# Reading a minibinder interface, mutant by mutant

The target is a polyhydroxyalkanoic acid system protein from Pacificimonas, or possibly one domain of it: MEKTFQQDVPHKLGKAEAKRRMEDGLPKLLSMLPGGRADHRWEGDAMLMDYAALGQSASARMEVLEDRVLVTITLGGMLAAMGDKIAGMLGRGTRDMLEDKRRPR

The starting design is a minibinder of 79 residues: SWEEAFSLLIEVAKSIAAKSGGYSDRFKDAVAEYLRVAKELLELARRGGEVTDADLDRIQNALLSVVVAFLRDILESPN

A model of the two together, with the target as the first chain:
């Protein structure tokens, strides 16, 4: 089961300026991450950041208000992302016909 | 596996730490704490210990602190 963690960060910029600074600055954090896929998008006044690498994923949602930003972090996809990576691996030599069969024929 | 998951989290922490120059001490401290927690959990997984909900809370709180500290740098910066 996923578990979310939330904290607010106060500011005195107003919504428009806070959004502008976040669009300018938060992608820099994504650029610090090793490999993998990282992206962000806006959904109304919330910035959503996603990172996925080596079958793991993490998400952040940052909702901008006039006097604060509400930050929510989710890591609950780590095992599921690991399972997807394993299932999505190129299938090499996985056949039930080739090696020795347990039954005489 | 937990070992592979925590190993990735350590690589994330190391990459951020290497690129944290110019950011606040608060951010750098949060990254260092996140790295420390991830390493402890990797050791737990390697010795066959159970990863509990409390362990997951600990690493998620540490990651939240990293993001919060970075966001504060952005919002409090004059640029």
């Amino acid at each position: 089961m996923e578990k979310t963690f939330q904290q607010d960060v106060p500011h005195k910029l107003g919504k428009a300026e806070a959004k502008r600074r976040m669009e300018d600055g938060l992608p820099k954090l994504l650029s610090m991450l090793p490999g993998g896929r990282a992206d962000h998008r806006w959904e109304g006044d919330a910035m959503l950041m996603d990172y996925a690498a080596l079958g793991q994923s993490a998400s952040a949602r940052m909702e901008v208000l006039e006097d604060r930003v509400l930050v929510t972090i989710t890591l609950g996809g780590m095992l599921a992302a690991m399972g997807d990576k394993i299932a999505g691996m190129l299938g090499r030599g996985t056949r039930d016909m080739l090696e020795d069969k347990r039954r005489p024929r | 596996s937990w070992e592979e998951a925590f190993s990735l989290l350590i690589e994330v922490a190391k990459s951020i730490a290497a690129k944290s120059g110019g950011y606040s001490d608060r951010f750098k401290d949060a990254v260092a704490e996140y790295l420390r927690v991830a390493k402890e959990l990797l050791e737990l997984a390697r010795r066959g210990g159970e990863v509990t909900d409390a362990d997951l809370d600990r690493i998620q709180n540490a990651l939240l602190s990293v993001v919060v500290a970075f966001l504060r740098d952005i919002l409090e910066s004059p640029n």

The site spans both helices and strands of the target. Binder helix 3 runs across target strand residues F5, Q7, V9 and I73 and reaches the helical stretch from R21 to M32. Binder helix 1 lies against target M32, P34, Y51 and Q56.

All structures here are computed, as is every verdict on whether binding rises, falls or holds; nothing was measured. Residues belong to the binder unless marked as the target's.

## 1. S15P, Y23L and E76K

S15 hydrogen-bonds to the backbone of target M32, Y23 rests on that methionine, and E76 grazes target R21. The predicted consequence is weaker binding than the starting design, which stays in place.

P15 sits against target M32 and P34 without the hydrogen bond, and L23 makes no lasting contact. Proline lacks a hydroxyl and tends to distort helices, making it a plausible but unproven culprit.

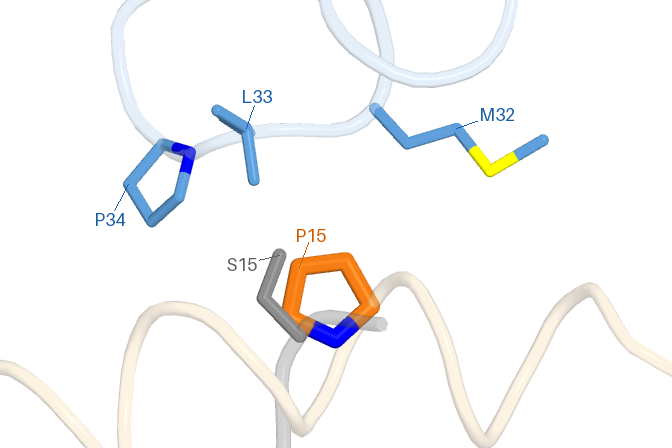
S15P beside target M32, L33 and P34, with the old side chain gray, the new one orange and target residues blue. In every panel, a dashed line is a polar contact in that particular model; some don't hold up in repeat predictions, and the text doesn't count them.

## 2. Y23R, F70V and S77E

Y23 touches target M32, F70 spreads over target L26, K28, L29 and M32, and S77 makes a backbone hydrogen bond to target R21. This mutant's modelled interaction loses strength against the starting design.

V70 reaches only target L29, R23 hardly meets target M32, and E77 keeps the backbone bond. Valine is probably too small to cover the surface the ring covered.

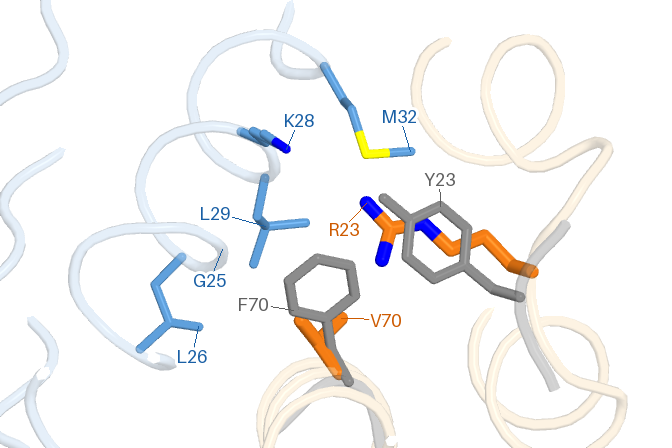
F70V and Y23R with target L26, K28, L29 and M32.

## 3. E4Q, F27Q and F70E

E4 has no stable contact, F27 brushes target L29, and F70 covers the patch around that leucine. The computed outcome is a less stable complex, so the starting design stays.

E70 retains only target L29, and I16 loses target M32 and L33. A carboxylate likely suits this oily patch poorly, though Q27 may contribute too.

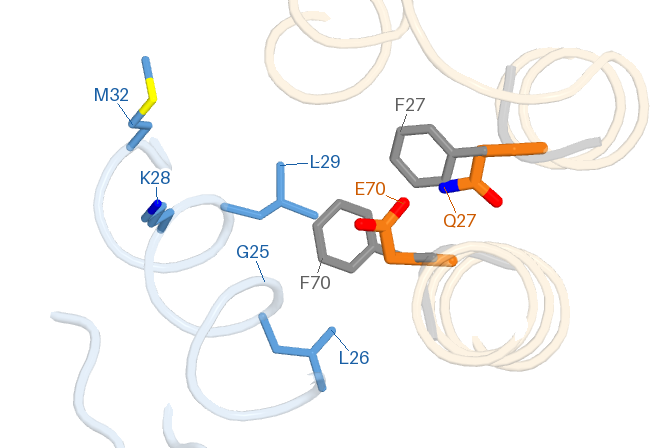
F70E and F27Q with target L26, K28, L29 and M32.

## 4. E11L and D57I

E11 skims target P34, while D57 lies against target F5 and forms a salt bridge with target K3. Introducing the pair leaves predicted affinity about the same, and neither is kept.

L11 now rests on target P34, and I57 touches target F5 without the salt bridge. Added nonpolar contact may offset the lost charge pair.

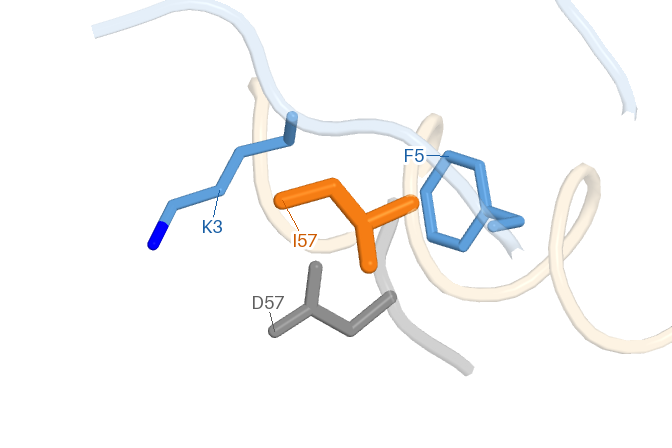
D57I beside target K3 and F5.

## 5. L8R and Q60G

L8 contacts target A53 and Q56, and Q60 contacts target F5 and L75. The predicted consequence is stronger binding, making this the best design so far.

R8 moves onto target L54, while G60 nearly withdraws from the interface. A5 gains a backbone hydrogen bond to target Q56, and D53 a salt bridge with target K3. Removing bulk at 60 may let the binder settle differently, but this mutant cannot separate the two mutations.

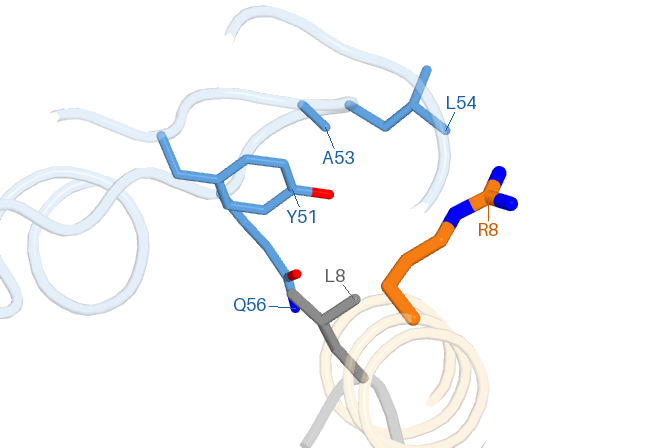
L8R among target Y51, A53, L54 and Q56.

## 6. A5K and S15T

A5 bonds through its backbone to target Q56 and touches target M82; S15 bonds to the backbone of target M32. The modelled interaction loses strength against the best design so far.

Both hydrogen bonds disappear, leaving K5 against target A81 and T15 against target P34. Threonine still has a hydroxyl, but its branching may spoil the geometry.

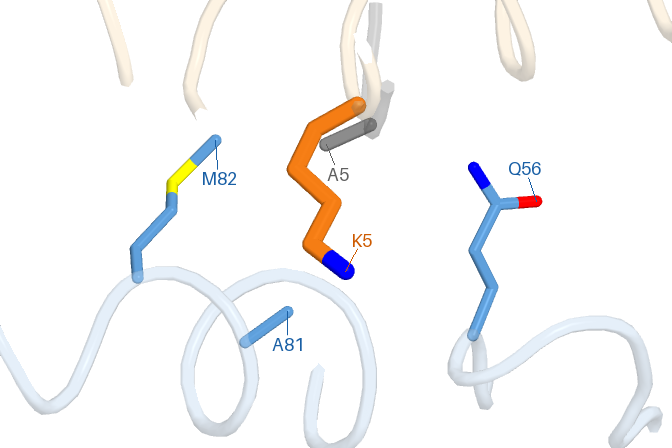
A5K with target Q56, A81 and M82.

## 7. F27D and L56E

F27 now leans on target L29, and L56 on target K3 and L79. The expected outcome of these mutations is a destabilized complex.

D27 makes no steady contact, and E56 keeps only target K3. The binder shifts, losing the hydrogen bonds from A5 and S15. Charging two hydrophobic positions plausibly disturbs how the helices sit.

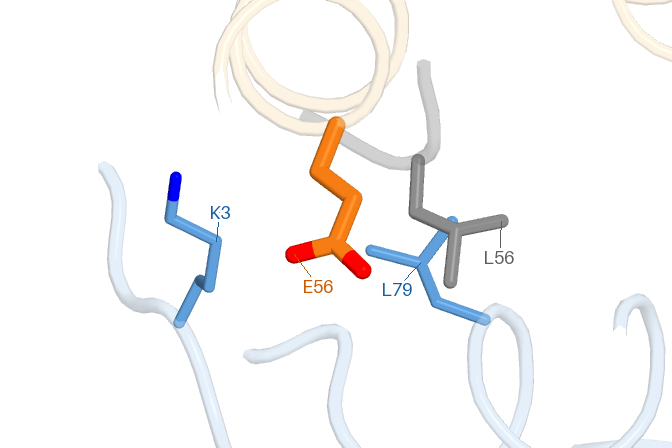
L56E near target K3 and L79, with the old binder superimposed on the new pose.

## 8. W2Y and I74V

W2 touches target M82. I74 sits against target R21, G25 and L26, with a backbone hydrogen bond to that arginine. Introducing both mutations raises predicted affinity, and they are carried forward.

Y2 has no lasting contact, and V74 keeps only its packing against target R21 and G25. Binder L75 trades target H11 for M22. With mostly losses on view, the contacts do not explain the gain.

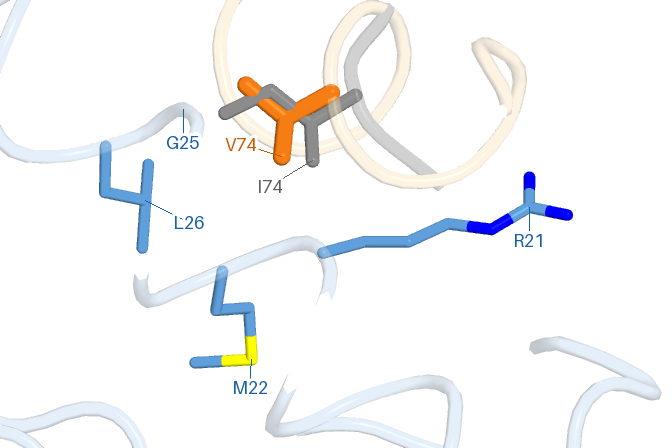
I74V beside target R21, M22, G25 and L26.

## 9. R8L and R72Q

R8 contacts target L54 and Q56 and hydrogen-bonds to that leucine's backbone; R72 rests on target V9. This mutant's computed interaction keeps roughly the strength of the best design so far, without replacing it.

L8 meets target A53 and Q56, V12 gains target Y51, and Q72 only brushes target V9. Nonpolar packing may compensate for the missing hydrogen bond.

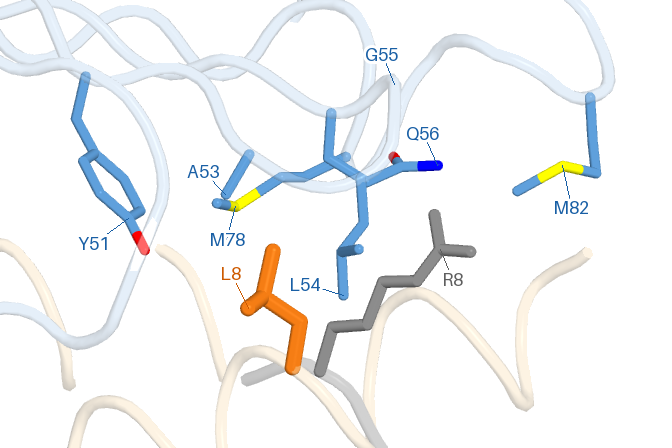
R8L among target Y51, A53, L54 and Q56.

## 10. R8K, L71I and R72D

R8 bonds to target L54, L71 nestles among target V9, M22, L26, M62 and V69, and R72 touches target V9. The predicted consequence is weakened binding.

K8 retains only target Q56, I71 loses target M62 and V69, and D72 scarcely reaches target V9. Isoleucine branches closer to the backbone than leucine and may fill this pocket less deeply, although all three mutations could matter.

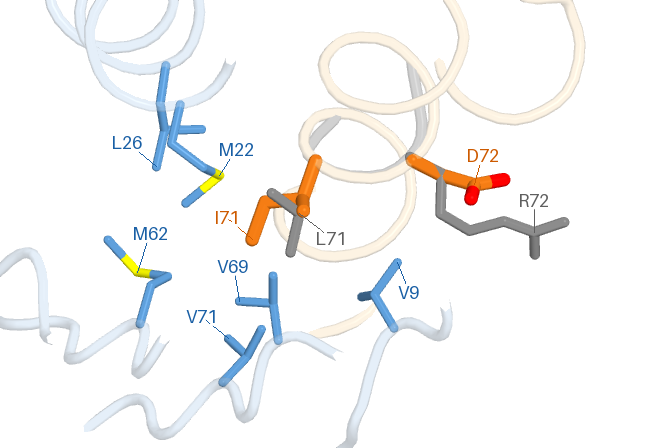
L71I and R72D with target V9, M22, L26, M62 and V69.

## 11. D57M and P78V

D57 pairs with target K3, and P78 makes a backbone hydrogen bond to target R20. The modelled outcome is a less stable complex.

M57 lies on target F5, and V78 just grazes target R21. Both polar links are gone, and the new packing apparently does not make up for them.

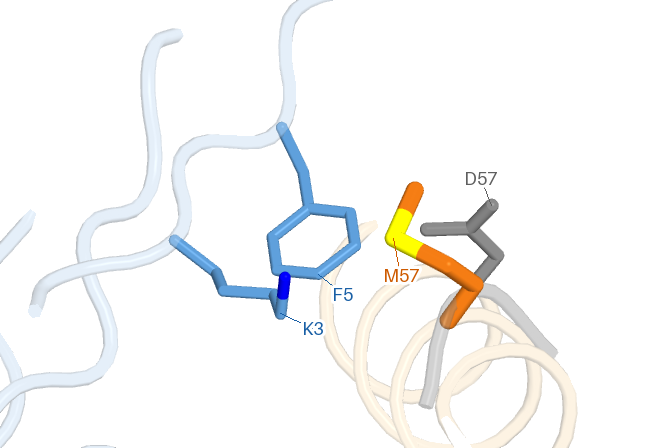
D57M beside target K3 and F5.

## 12. R8L and S65N

R8 engages target L54 and Q56, whereas S65 has no regular partner. Introducing these mutations keeps predicted affinity about level, and the best design so far stands.

L8 contacts target A53, L54 and Q56, V12 gains target Y51, and N65 brushes target Q7. Leucine and arginine again look interchangeable at 8, which suggests that Q60G drove the gain in mutant 5.

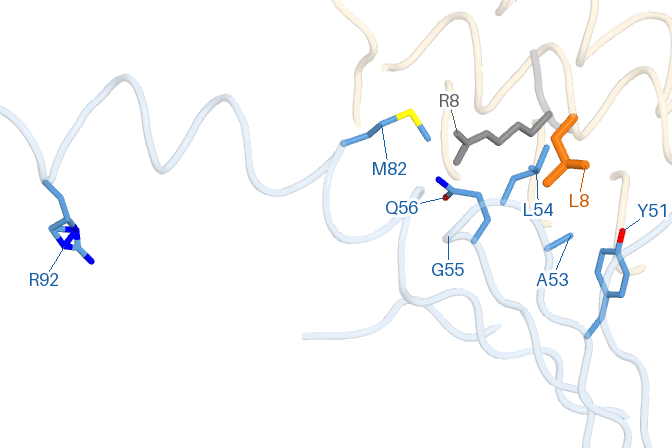
R8L with target Y51, A53, L54 and Q56.

## 13. R8L, D53E and S77K

R8 bonds to target L54, D53 now only skims target K3, and S77 makes its backbone bond to target R21. The computed consequence is weaker binding.

E53 forms a salt bridge with target K3, but K77 loses the backbone bond and L8 hardly touches target L54. Since R8L was tolerated before, suspicion falls on its companions. Lysine at 77 may be repelled by target R21.

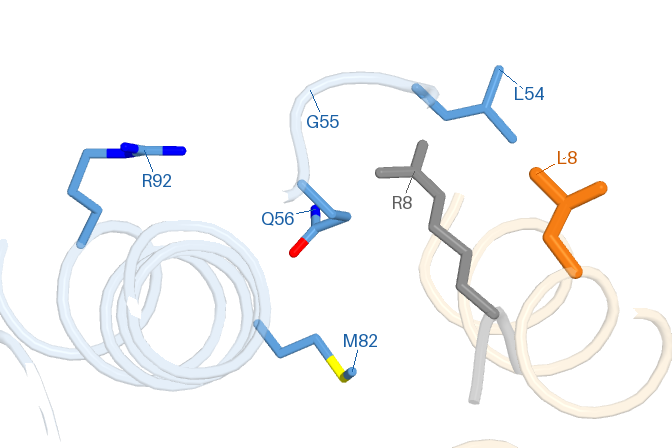
R8L near target L54, G55 and Q56.

## 14. V74I and L75P

V74 touches target R21 and G25. Binder L75 fits against target L13, A18 and M22 and bonds through its backbone to target R21. The predicted interaction loses a great deal of strength against the best design so far.

I74 keeps valine's contacts. P75 retains the hydrogen bond but packs only against target L13, and F70 loses target K28 and M32. Proline probably both underfills the pocket and distorts the end of helix 3.

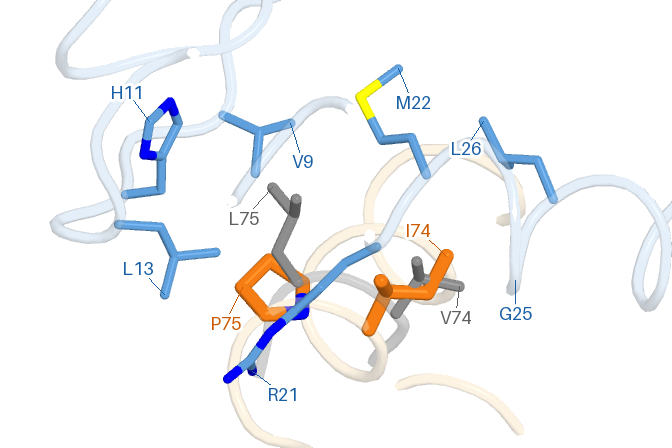
L75P and V74I with target L13, R21, M22 and G25.

## 15. G60W and F70R

G60 lies at the edge of contact with target F5 and L75, while F70 covers target L26, K28, L29 and M32. The computed outcome is a severely destabilized complex.

W60 presses on target K3, F5 and L75. R70 bonds to the backbone of target G25 but gives up target K28 and M32. Despite the new contacts, tryptophan may wedge the helix outward while arginine brings charge onto a hydrophobic patch.

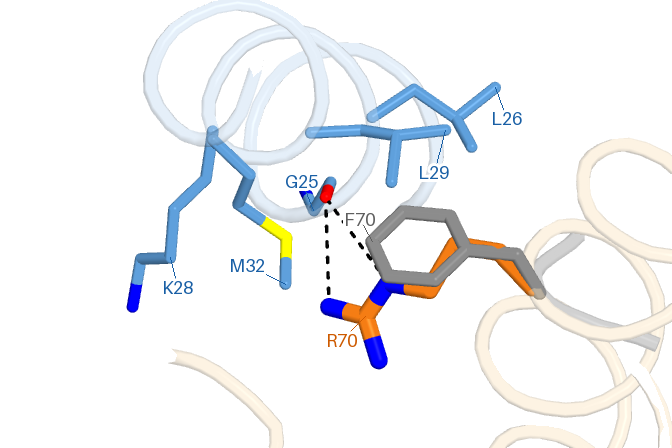
F70R among target G25, L26, K28, L29 and M32.

## 16. D57W and V74I

D57 forms the salt bridge with target K3, and V74 rests on target R21 and G25. Introducing this pair lowers expected affinity.

W57 exchanges the bridge for contact with target F5. I74 regains target L26 and the backbone bond to target R21, but L71 loses target L26 and binder L75 loses target M22. Either the missing charge pair or crowding around 74 could be responsible.

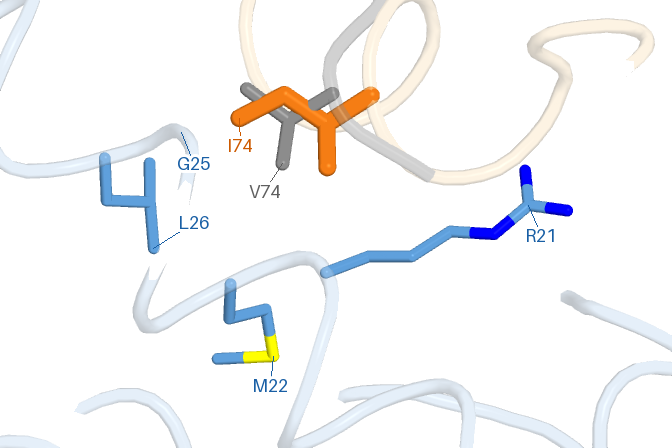
V74I beside target R21, M22, G25 and L26.

## 17. R8L, L9A and S65N

R8 engages target L54 and Q56, L9 touches target M78, and S65 has no steady contact. The predicted consequence is strengthened binding, and all three mutations are kept.

L8 meets target A53 and Q56, A9 leaves the interface, and N65 grazes target Q7. A5 now packs against target Q56, and V12 against target Y51. Mutant 12 lacked only L9A and came out level, so L9A makes the difference in this background. The smaller side chain may let helix 1 seat more comfortably.

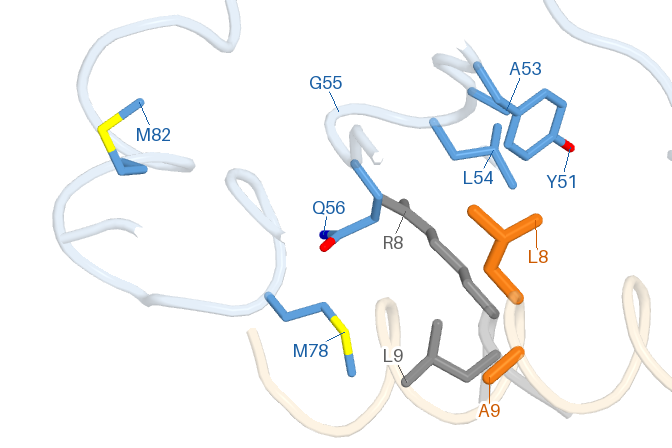
R8L and L9A with target Y51, A53, Q56 and M78.

## 18. L8M, G60V and L64M

L8 touches target A53 and Q56, G60 skims target F5 and L75, and L64 lies across target F5, Q6, Q7 and I73. The modelled interaction loses strength against the best design so far.

M8 meets target L54 and Q56, V60 packs against target F5 and L75, and M64 adds target V71. However, A5 loses target Q56, and L56 loses target K3. Bulk at 60 is again a plausible cause, though it is never tested alone.

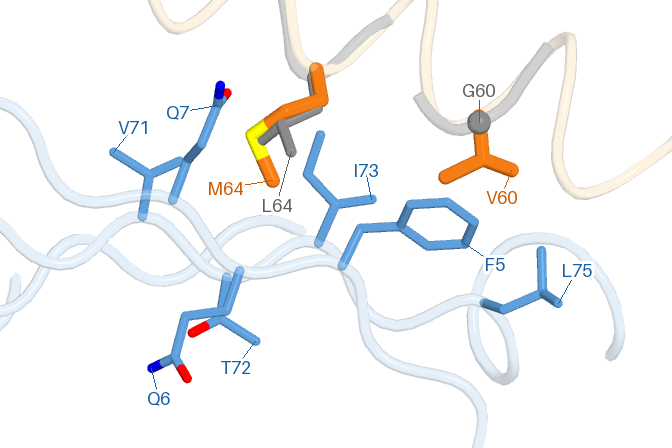
L64M and G60V with target F5, Q7, V71, I73 and L75.

## The resulting design

The overall best is mutant 17: SYEEAFSLAIEVAKSIAAKSGGYSDRFKDAVAEYLRVAKELLELARRGGEVTDADLDRIGNALLNVVVAFLRDVLESPN

It differs from the start by W2Y, L9A, Q60G, S65N and I74V, with position 8 back at leucine. It is predicted to bind far better than the starting design, and its interface is modelled with confidence.

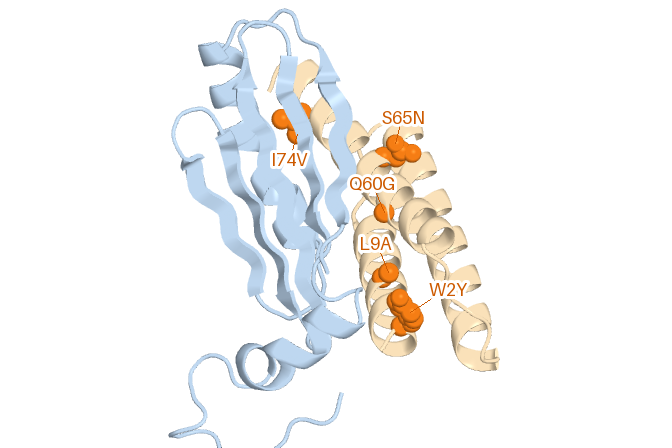
The final complex, with the target pale blue, the binder pale orange and side chains that differ from the start as orange spheres.

## What this target wants from a binder

The predictions favor a hydrophobic face on helix 3. L64, V67 and V68 lie along the target's strands, and F70 covers the patch around target L29. Leucines at 71 and 75 fill the pockets around target M22. Every mutant replacing F70, L71 or binder L75 fares worse, though always with other mutations present.

Polar links frame this face: serine at 15 to the backbone of target M32, aspartates at 53 and 57 to target K3, and the backbone at 75 and 77 to target R21. On helix 1, V12 and I16 supply nonpolar packing, and position 8 accepts leucine or arginine.

The predictions also favor small residues in places: alanine at 9 most directly, glycine at 60 by inference, and possibly valine at 74. They argue against proline in the contacting helices, small or charged residues at 70, acidic residues at 27 and 56 together, and bulk at 60, even when it adds contacts.